# Reshaping a nanobody against a DUF3006 protein

Our starting design is a 125-residue nanobody that lays its three CDR loops and part of its framework against a helical stretch of the target, a DUF3006 domain-containing protein from Coriobacteriales.

Target: MRGIVDRIEEGYAVVEHDDLTFSDIPLRELSPEIAQGDCIHLVDGRWTIDRNRTESRKRHITEKMRQLFRES

Starting design: QVQLVETGGGLVQAGGSLRLSCAASGRILGNLYYAWFRQAPGTEREFVALILEDGYADYADSVKGRFVISRDNDKNMAYLQMNSLKSEDTAIYYCGAMELESLSGLLSRGYSIYWGQGTQVTVSS

Predicted complex (target, then binder):
């Protein structure tokens, strides 16, 4: 099970999953440094930040933004 | 549809500072990813800075250490603090925004690009 943090609310994170469904995950079940845009996955029943996927996503978006806005 | 409006441009002495604002309004369905570009007469549009939904920022080498991009998600605003301005910074500054339809689909599920009208920044020597 994988997801991306859409936003942080009081007490929980709203997470979009690969199938485009949303879940509210209590912040106590997530890493204390969790932030909007973090990619997360279940590892042995615990939500863990997928740091490689998070960094890859940031690089991909950054590269696309530089290209798309330049090609206006 | 999203509309972007830039404010804060003007005339400033070299070494001075300006703060640009970009207000996003209209029908905003997803997260906005903001960018600033600039264009001087007779040149191509140049990347200045961008900011992701979590505040992660990237800059052109020519402005690193002098410009700071920021955002206020509650107000749908992006900002560009420009310090230590040089005559080479003279340009029309454009705010752009990218809106993704889904986070998991990334760009493959679609995206929209919006531009503001631009605001003039003139740095006198």
């Amino acid at each position: 099970m994988r997801g991306i943090v859409d936003r942080i609310e009081e007490g929980y994170a709203v997470v979009e999953h690969d199938d485009l469904t949303f879940s509210d995950i209590p912040l106590r079940e997530l890493s204390p440094e969790i932030a909007q845009g973090d990619c997360i996955h279940l590892v042995d029943g615990r939500w863990t930040i997928d740091r490689n996927r998070t960094e890859s996503r940031k690089r991909h978006i950054t590269e696309k933004m530089r290209q798309l806005f330049r090609e206006s | 549809q999203v509309q972007l409006v830039e404010t804060g441009g003007g005339l400033v002495q070299a070494g001075g500072s300006l703060r640009l604002s970009c207000a996003a309004s209209g029908r905003i369905l997803g997260n906005l990813y903001y960018a600033w570009f600039r264009q001087a007469p007779g040149t191509e549009r140049e990347f200045v800075a961008l900011i992701l939904e979590d505040g992660y920022a990237d800059y052109a080498d020519s402005v690193k250490g002098r410009f700071v991009i920021s955002r206020d998600n509650d107000k749908n605003m992006a900002y560009l603090q420009m310090n230590s301005l040089k005559s080479e910074d003279t340009a029309i500054y454009y705010c752009g925004a990218m809106e993704l339809e889904s986070l998991s689909g990334l760009l493959s599920r679609g995206y929209s690009i919006y531009w503001g009208q631009g605001t003039q920044v003139t740095v006198s020597s």

We number each chain sequentially, without an antibody scheme. However plausible they look, all structures and binding effects here are computed, not measured.

The binder's A35, F37, M98, I113 and W115 gather around target F69. Nearby, CDR2 covers the helix from target K58 to M65, while CDR3 reaches across to target I4, D6 and E16. Each new design modifies the best binder so far, which we call the incumbent.

## Y to N at position 33

We begin in CDR1, where Y33 hydrogen-bonds to target R57 and rests against I61 and M65. With asparagine, predicted binding is about the same, so the starting design stays. N33 keeps only target M65, but new contacts elsewhere, including binder M98 with target K64, may compensate.

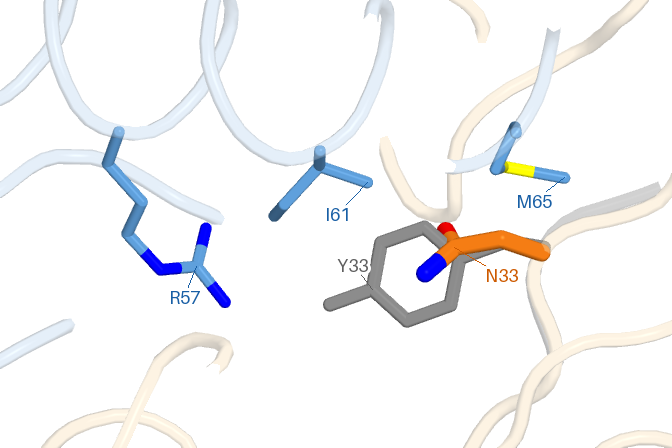
Y to N at position 33, with the old side chain in gray, the new one in orange, and target R57, I61 and M65 in blue. These views use one predicted model apiece and draw its polar contacts as dashes; some don't hold up in repeat predictions, and the text doesn't count them.

## G to Y at position 96

At the base of CDR3, G96 only grazes target F69. The tyrosine design comes out level in the prediction, and we keep glycine. The ring reaches target L68, but binder A35 and M98 lose target F69, which looks like an even trade.

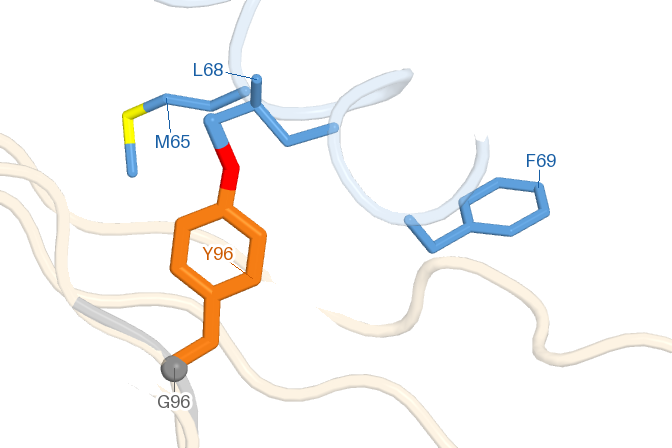
G to Y at position 96, with target M65, L68 and F69.

## L to S at position 29

L29, in CDR1, has no stable contact with the target. Serine comes out ahead in the prediction, giving us a new incumbent.

S29 makes no lasting contact either, so the benefit is presumably indirect, perhaps through loop shape. Binder Y33 gains a hydrogen bond to target Q36, and binder L50 and L52 reach target F69 and M65 respectively, although binder E53 loses its salt bridge.

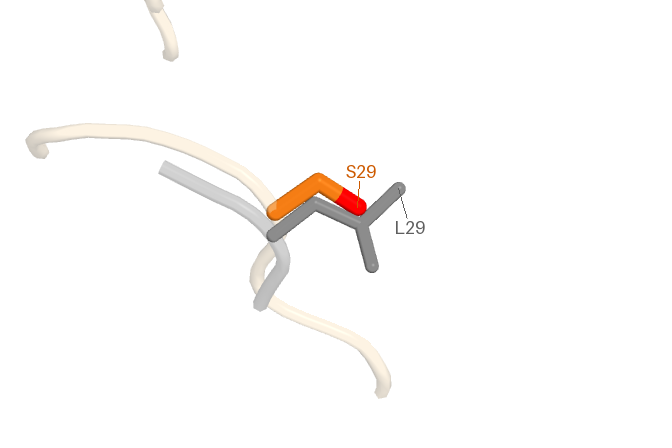
L to S at position 29, with the old binder laid onto the new pose and no target residue near enough to draw.

## L to K at position 103

In CDR3, L103 nestles against target D6, Q36 and I61, and its backbone hydrogen-bonds to D6. Predicted binding is weaker with lysine, so leucine remains. K103 meets target R7 and Q36 but gives up I61 and the bonds to D6. Despite the nearby acid, this spot seems to prefer a hydrophobic side chain.

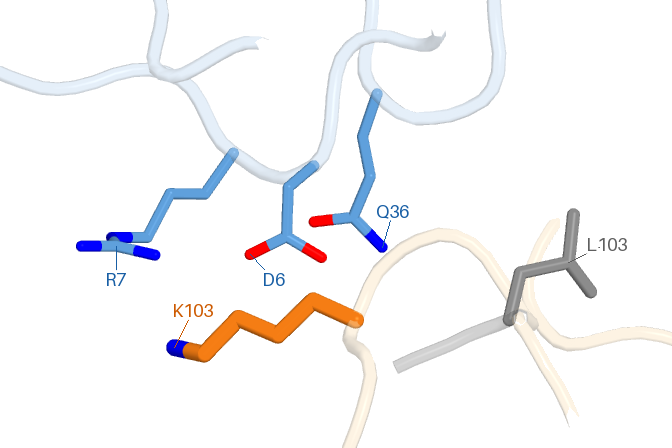
L to K at position 103, with target D6, R7 and Q36 and the old binder overlaid on the new pose.

## A to E at position 97

A97, early in CDR3, hardly reaches target F69. The glutamate design falls behind in the prediction and is dropped. E97 adds no real contact, and the binder shifts, separating its L50 from target R66 and F69. A larger, charged residue may be hard to accommodate beside this hydrophobic patch.

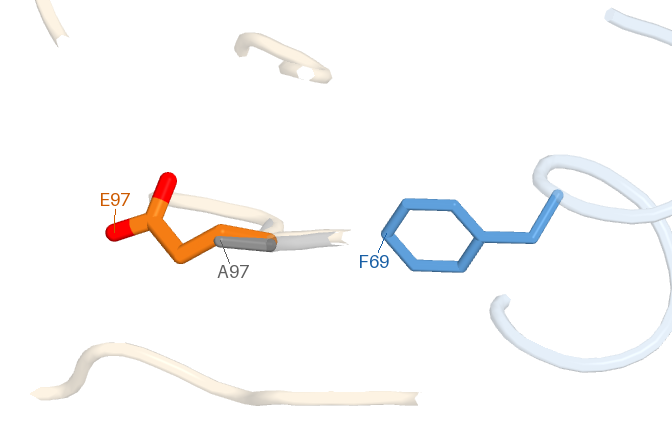
A to E at position 97, with target F69 and the old binder overlaid on the new pose.

## Y to R at position 111

Further along CDR3, Y111 leans on target L68. Arginine leaves predicted binding essentially unchanged, and the incumbent stands. R111 still touches that leucine, so its long carbon stem can probably stand in for the ring.

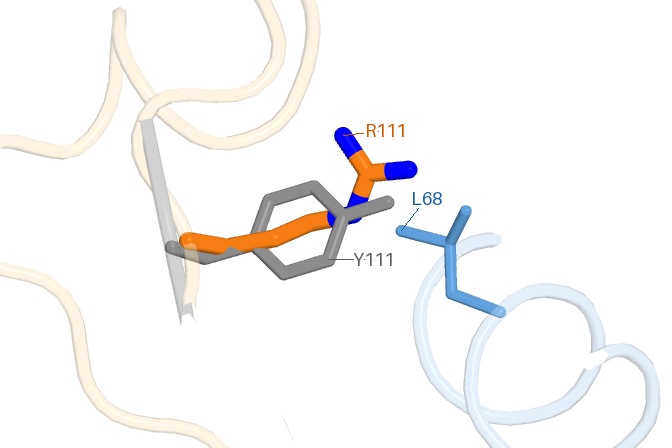
Y to R at position 111, beside target L68.

## D to W at position 54

D54 in CDR2 touches target A35 and forms a salt bridge with target K58, though it also lies near the like charge of target D38. Tryptophan weakens predicted binding, and we keep aspartate. W54 lies against target Q36 and G37, while binder N31 and Y33 lose their hydrogen bonds to Q36. Losing these and the salt bridge likely outweighs any relief from repulsion.

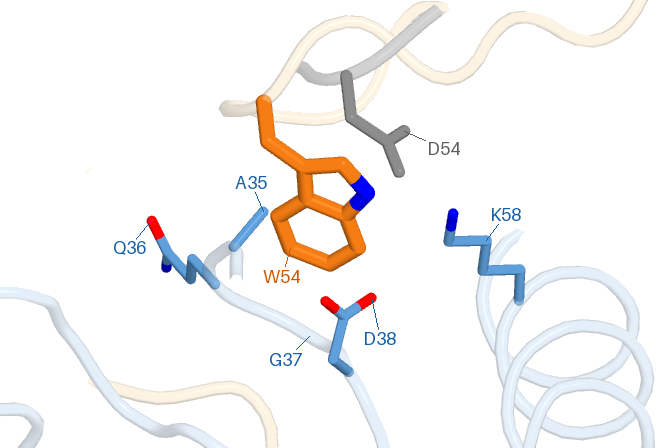
D to W at position 54, among target A35, Q36, G37, D38 and K58.

## S to R at position 102

S102 in CDR3 sits against target R7. The prediction puts arginine about even with the incumbent, so serine stays. R102 contacts target E16 and L20 in a shifted pose, apparently exchanging one set of contacts for a comparable one.

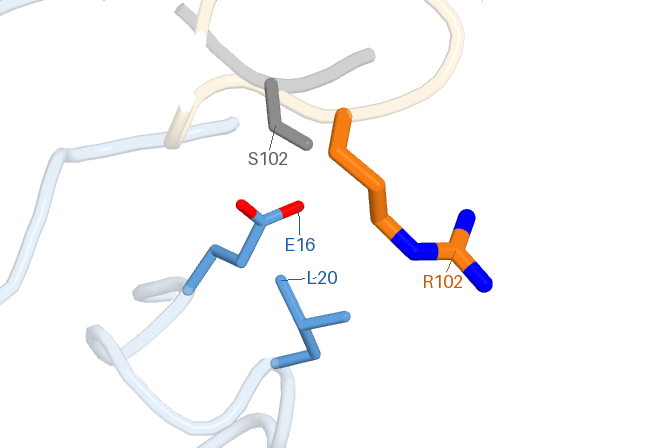
S to R at position 102, with target E16 and L20 and the old binder overlaid on the new pose.

## Y to F at position 33

In this incumbent, Y33 hydrogen-bonds to target Q36 and touches M65. Phenylalanine, which lacks only the hydroxyl, comes out behind in the prediction and is set aside. The ring contacts target I61 and M65, but neither it nor binder N31 bonds to Q36. The hydroxyl thus seems useful in this pose.

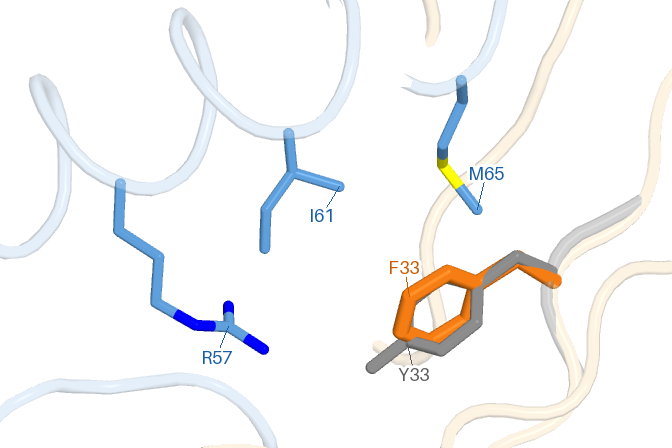
Y to F at position 33, with target R57, I61 and M65 and the old binder overlaid on the new pose.

## L to F at position 52

L52 in CDR2 lies along the helix, touching target K58, I61, T62 and M65. With phenylalanine, predicted binding is far stronger, and this design becomes the incumbent.

F52 touches just K58 and I61 on the target, while binder L103 regains target I4. A broad, flat ring may fit better against the isoleucine and the lysine's carbon chain, though the contacts alone do not explain so large a gain.

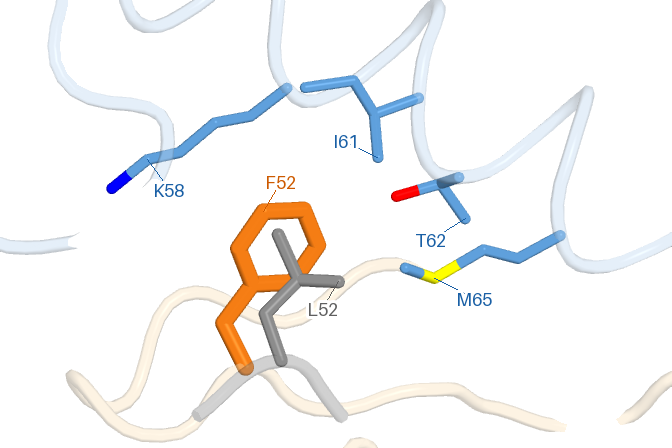
L to F at position 52, against target K58, I61, T62 and M65.

## Y to I at position 33

With F52 in place, binder Y33 still links target Q36 and M65. The isoleucine design lands far behind in the prediction, so tyrosine remains. I33 touches target I61 and M65, but the hydrogen bond is gone and the pose moves. Hydrophobic contact alone appears insufficient here.

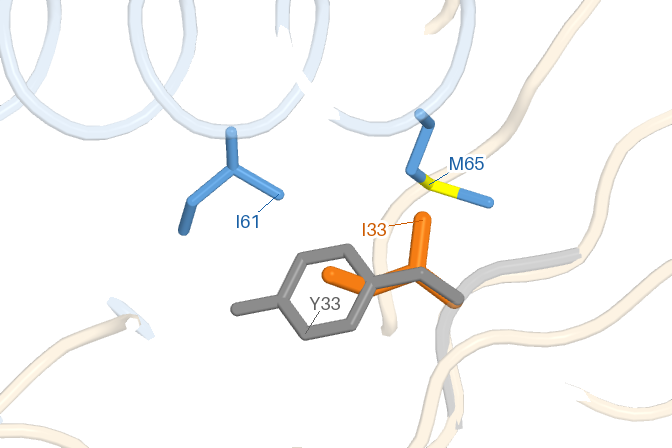
Y to I at position 33, with target I61 and M65 and the old binder overlaid on the new pose.

## L to S at position 103

Binder L103 now fits among target I4, D6, Q36 and I61, with its backbone bonded to D6. Serine makes predicted binding far weaker and is discarded. In a shifted pose, S103 keeps target I4 and hydrogen-bonds to D6, E16 and R57, but loses Q36, I61 and the backbone pairing with D6. As with lysine, polar contacts seem a poor replacement for leucine's fit.

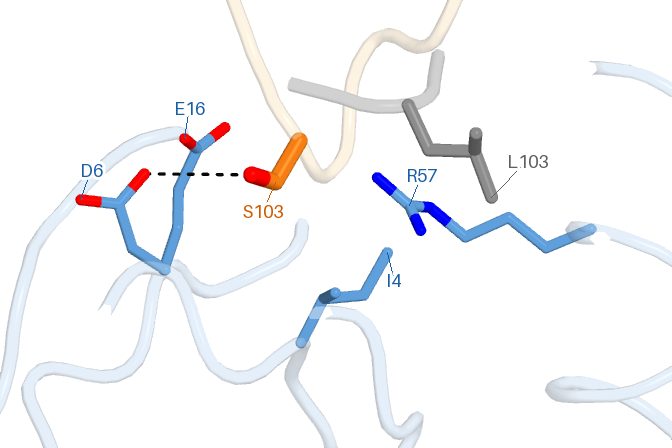
L to S at position 103, with target I4, D6, E16 and R57 and the old binder overlaid on the new pose.

## I to V at position 113

I113, late in CDR3, contacts target L68, F69 and S72. Trimming it to valine makes little difference to predicted binding, and isoleucine stays. V113 loses only target L68, suggesting that this particular contact is dispensable.

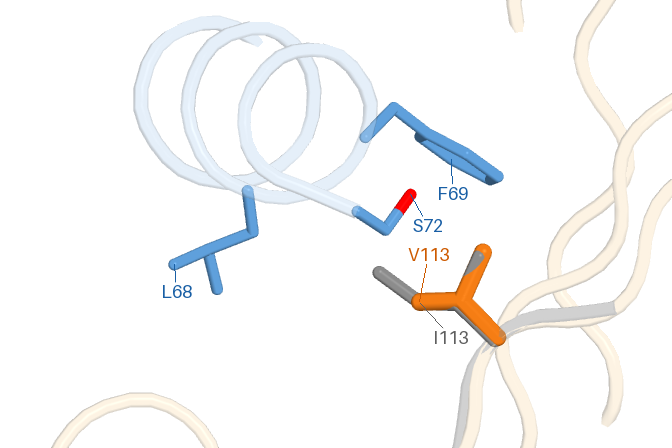
I to V at position 113, with target L68, F69 and S72.

## Y to R at position 33 and A to T at position 97

Here two substitutions come together. Binder Y33 engages target Q36 and M65, while binder A97 just brushes target F69. The pair comes out far behind in the prediction, and neither is kept.

R33 retains both of tyrosine's partners, and T97 remains marginal. However, binder N31 loses its bond to target Q36, and binder L50 loses target T62. The new charge or threonine's branching could be responsible, but we cannot separate them.

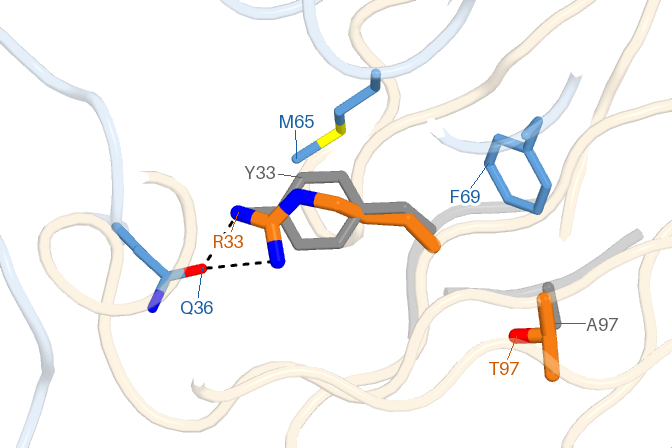
Y to R at position 33 and A to T at position 97, with target Q36, M65 and F69.

## S to H at position 102

In this incumbent, S102 only skims target D6, R7 and Q36. Predicted binding is weaker with histidine, so we retain serine. H102 finds target L20 as the binder shifts, breaking the bond between binder Y33 and target Q36. Arginine also moves the pose, without penalty in the earlier incumbent, so the cost may depend on the side chain or on having F52.

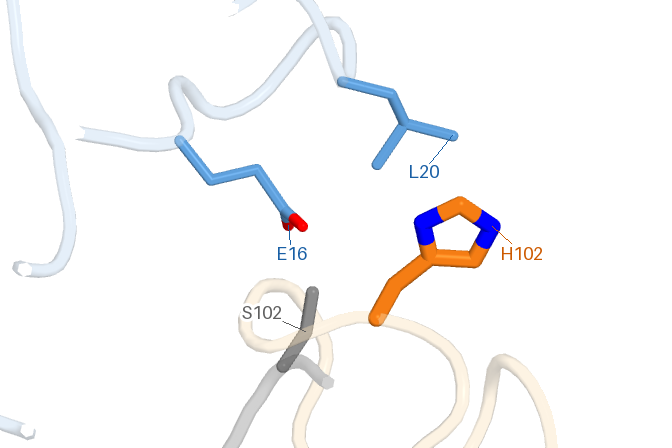
S to H at position 102, with target E16 and L20 and the old binder overlaid on the new pose.

## N to P at position 31 and E to P at position 101

N31 in CDR1 and the backbone of E101 in CDR3 both hydrogen-bond to target Q36. The double proline design comes out ahead in the prediction and takes over as incumbent.

P31 rests on target Q36, while P101 scarcely meets the target. Both old bonds disappear, but Q36 gains a bond to the backbone of binder L100 and added contact with binder Y33. Proline restricts the backbone and may steady these loops, though neither substitution can be credited alone.

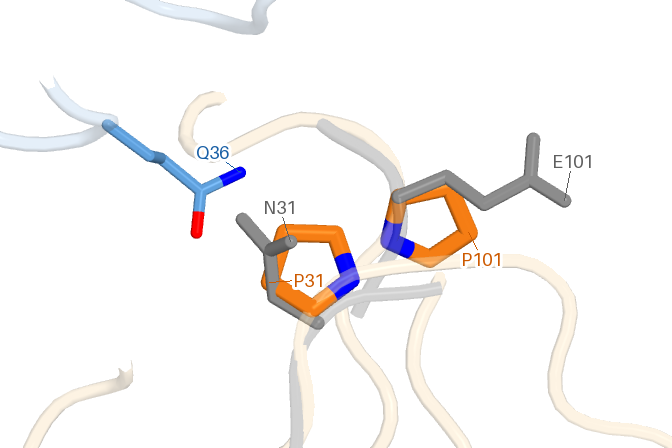
N to P at position 31 and E to P at position 101, around target Q36.

## Y to N at position 111

Binder Y111 still rests on target L68. With asparagine, predicted binding is far weaker, and the incumbent holds. N111 hardly reaches that leucine, and binder P31 and Y33 lose their close fit against target Q36. Since arginine is tolerated in an earlier design, reach and nonpolar surface probably matter more than aromaticity.

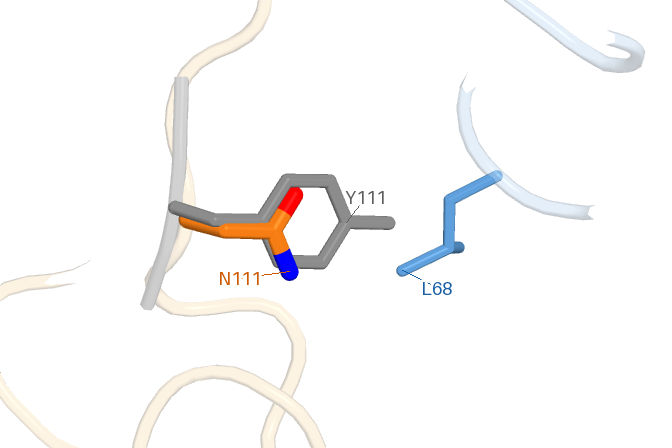
Y to N at position 111, beside target L68.

## F to L at position 52 and I to V at position 113

Binder F52 covers target K58 and I61, and binder I113 touches target L68, F69 and S72. Changing both puts the design far behind in the prediction, so neither substitution is adopted.

The pose shifts, leaving L52 on target K58 and T62, and V113 on target L68 alone. Earlier, valine by itself is neutral and phenylalanine brings a large gain, so losing the ring is the likelier cause.

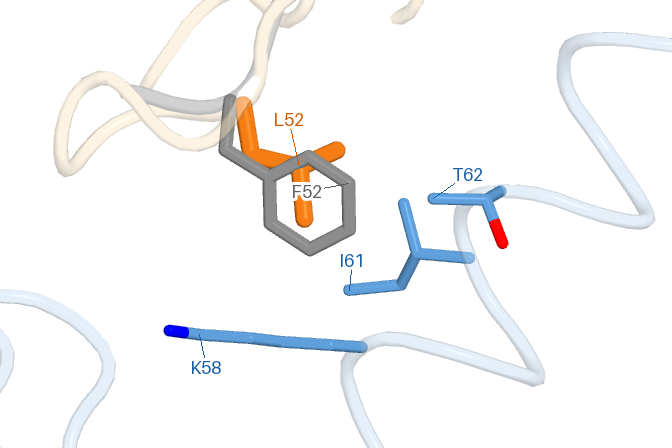
F to L at position 52, with target K58, I61 and T62 and the old binder overlaid on the new pose.

## What this target wants from a binder

The best design carries L to S at position 29, N to P at position 31, L to F at position 52 and E to P at position 101. Its predicted binding is far stronger than the starting design's, and its interface is modelled with confidence.

Best design: QVQLVETGGGLVQAGGSLRLSCAASGRISGPLYYAWFRQAPGTEREFVALIFEDGYADYADSVKGRFVISRDNDKNMAYLQMNSLKSEDTAIYYCGAMELPSLSGLLSRGYSIYWGQGTQVTVSS

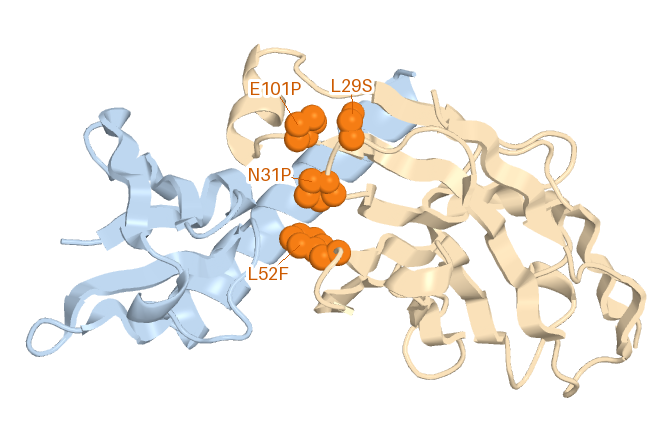
The whole final complex, with the target in pale blue, the binder in pale orange and the side chains that differ from the start as orange spheres.

The predictions favor hydrophobic cover along the target's helix. That means an aromatic ring at binder position 52 against target K58 and I61, and a long side chain at position 111 reaching target L68. Binder A35, F37, L50, M98, I113 and W115 surround target F69, with valine tolerated at 113 as a lone substitution.

Beside the helix, they favor leucine at binder position 103, its backbone paired with target D6, and aspartate at 54, bridging to target K58. Once the pose links binder position 33 to target Q36, tyrosine is preferred there, offering both a ring and a hydroxyl. Serine at 29 and the prolines at 31 and 101, taken as a pair, also help, possibly by shaping the loops.

In the binder, the predictions argue against lysine or serine at 103, a short polar residue at 111, purely hydrophobic replacements at 33, tryptophan at 54, glutamate at 97 and histidine at 102. Several of these make new contacts, but at the expense of an arrangement that holds the target's helix, Q36 and D6 at once.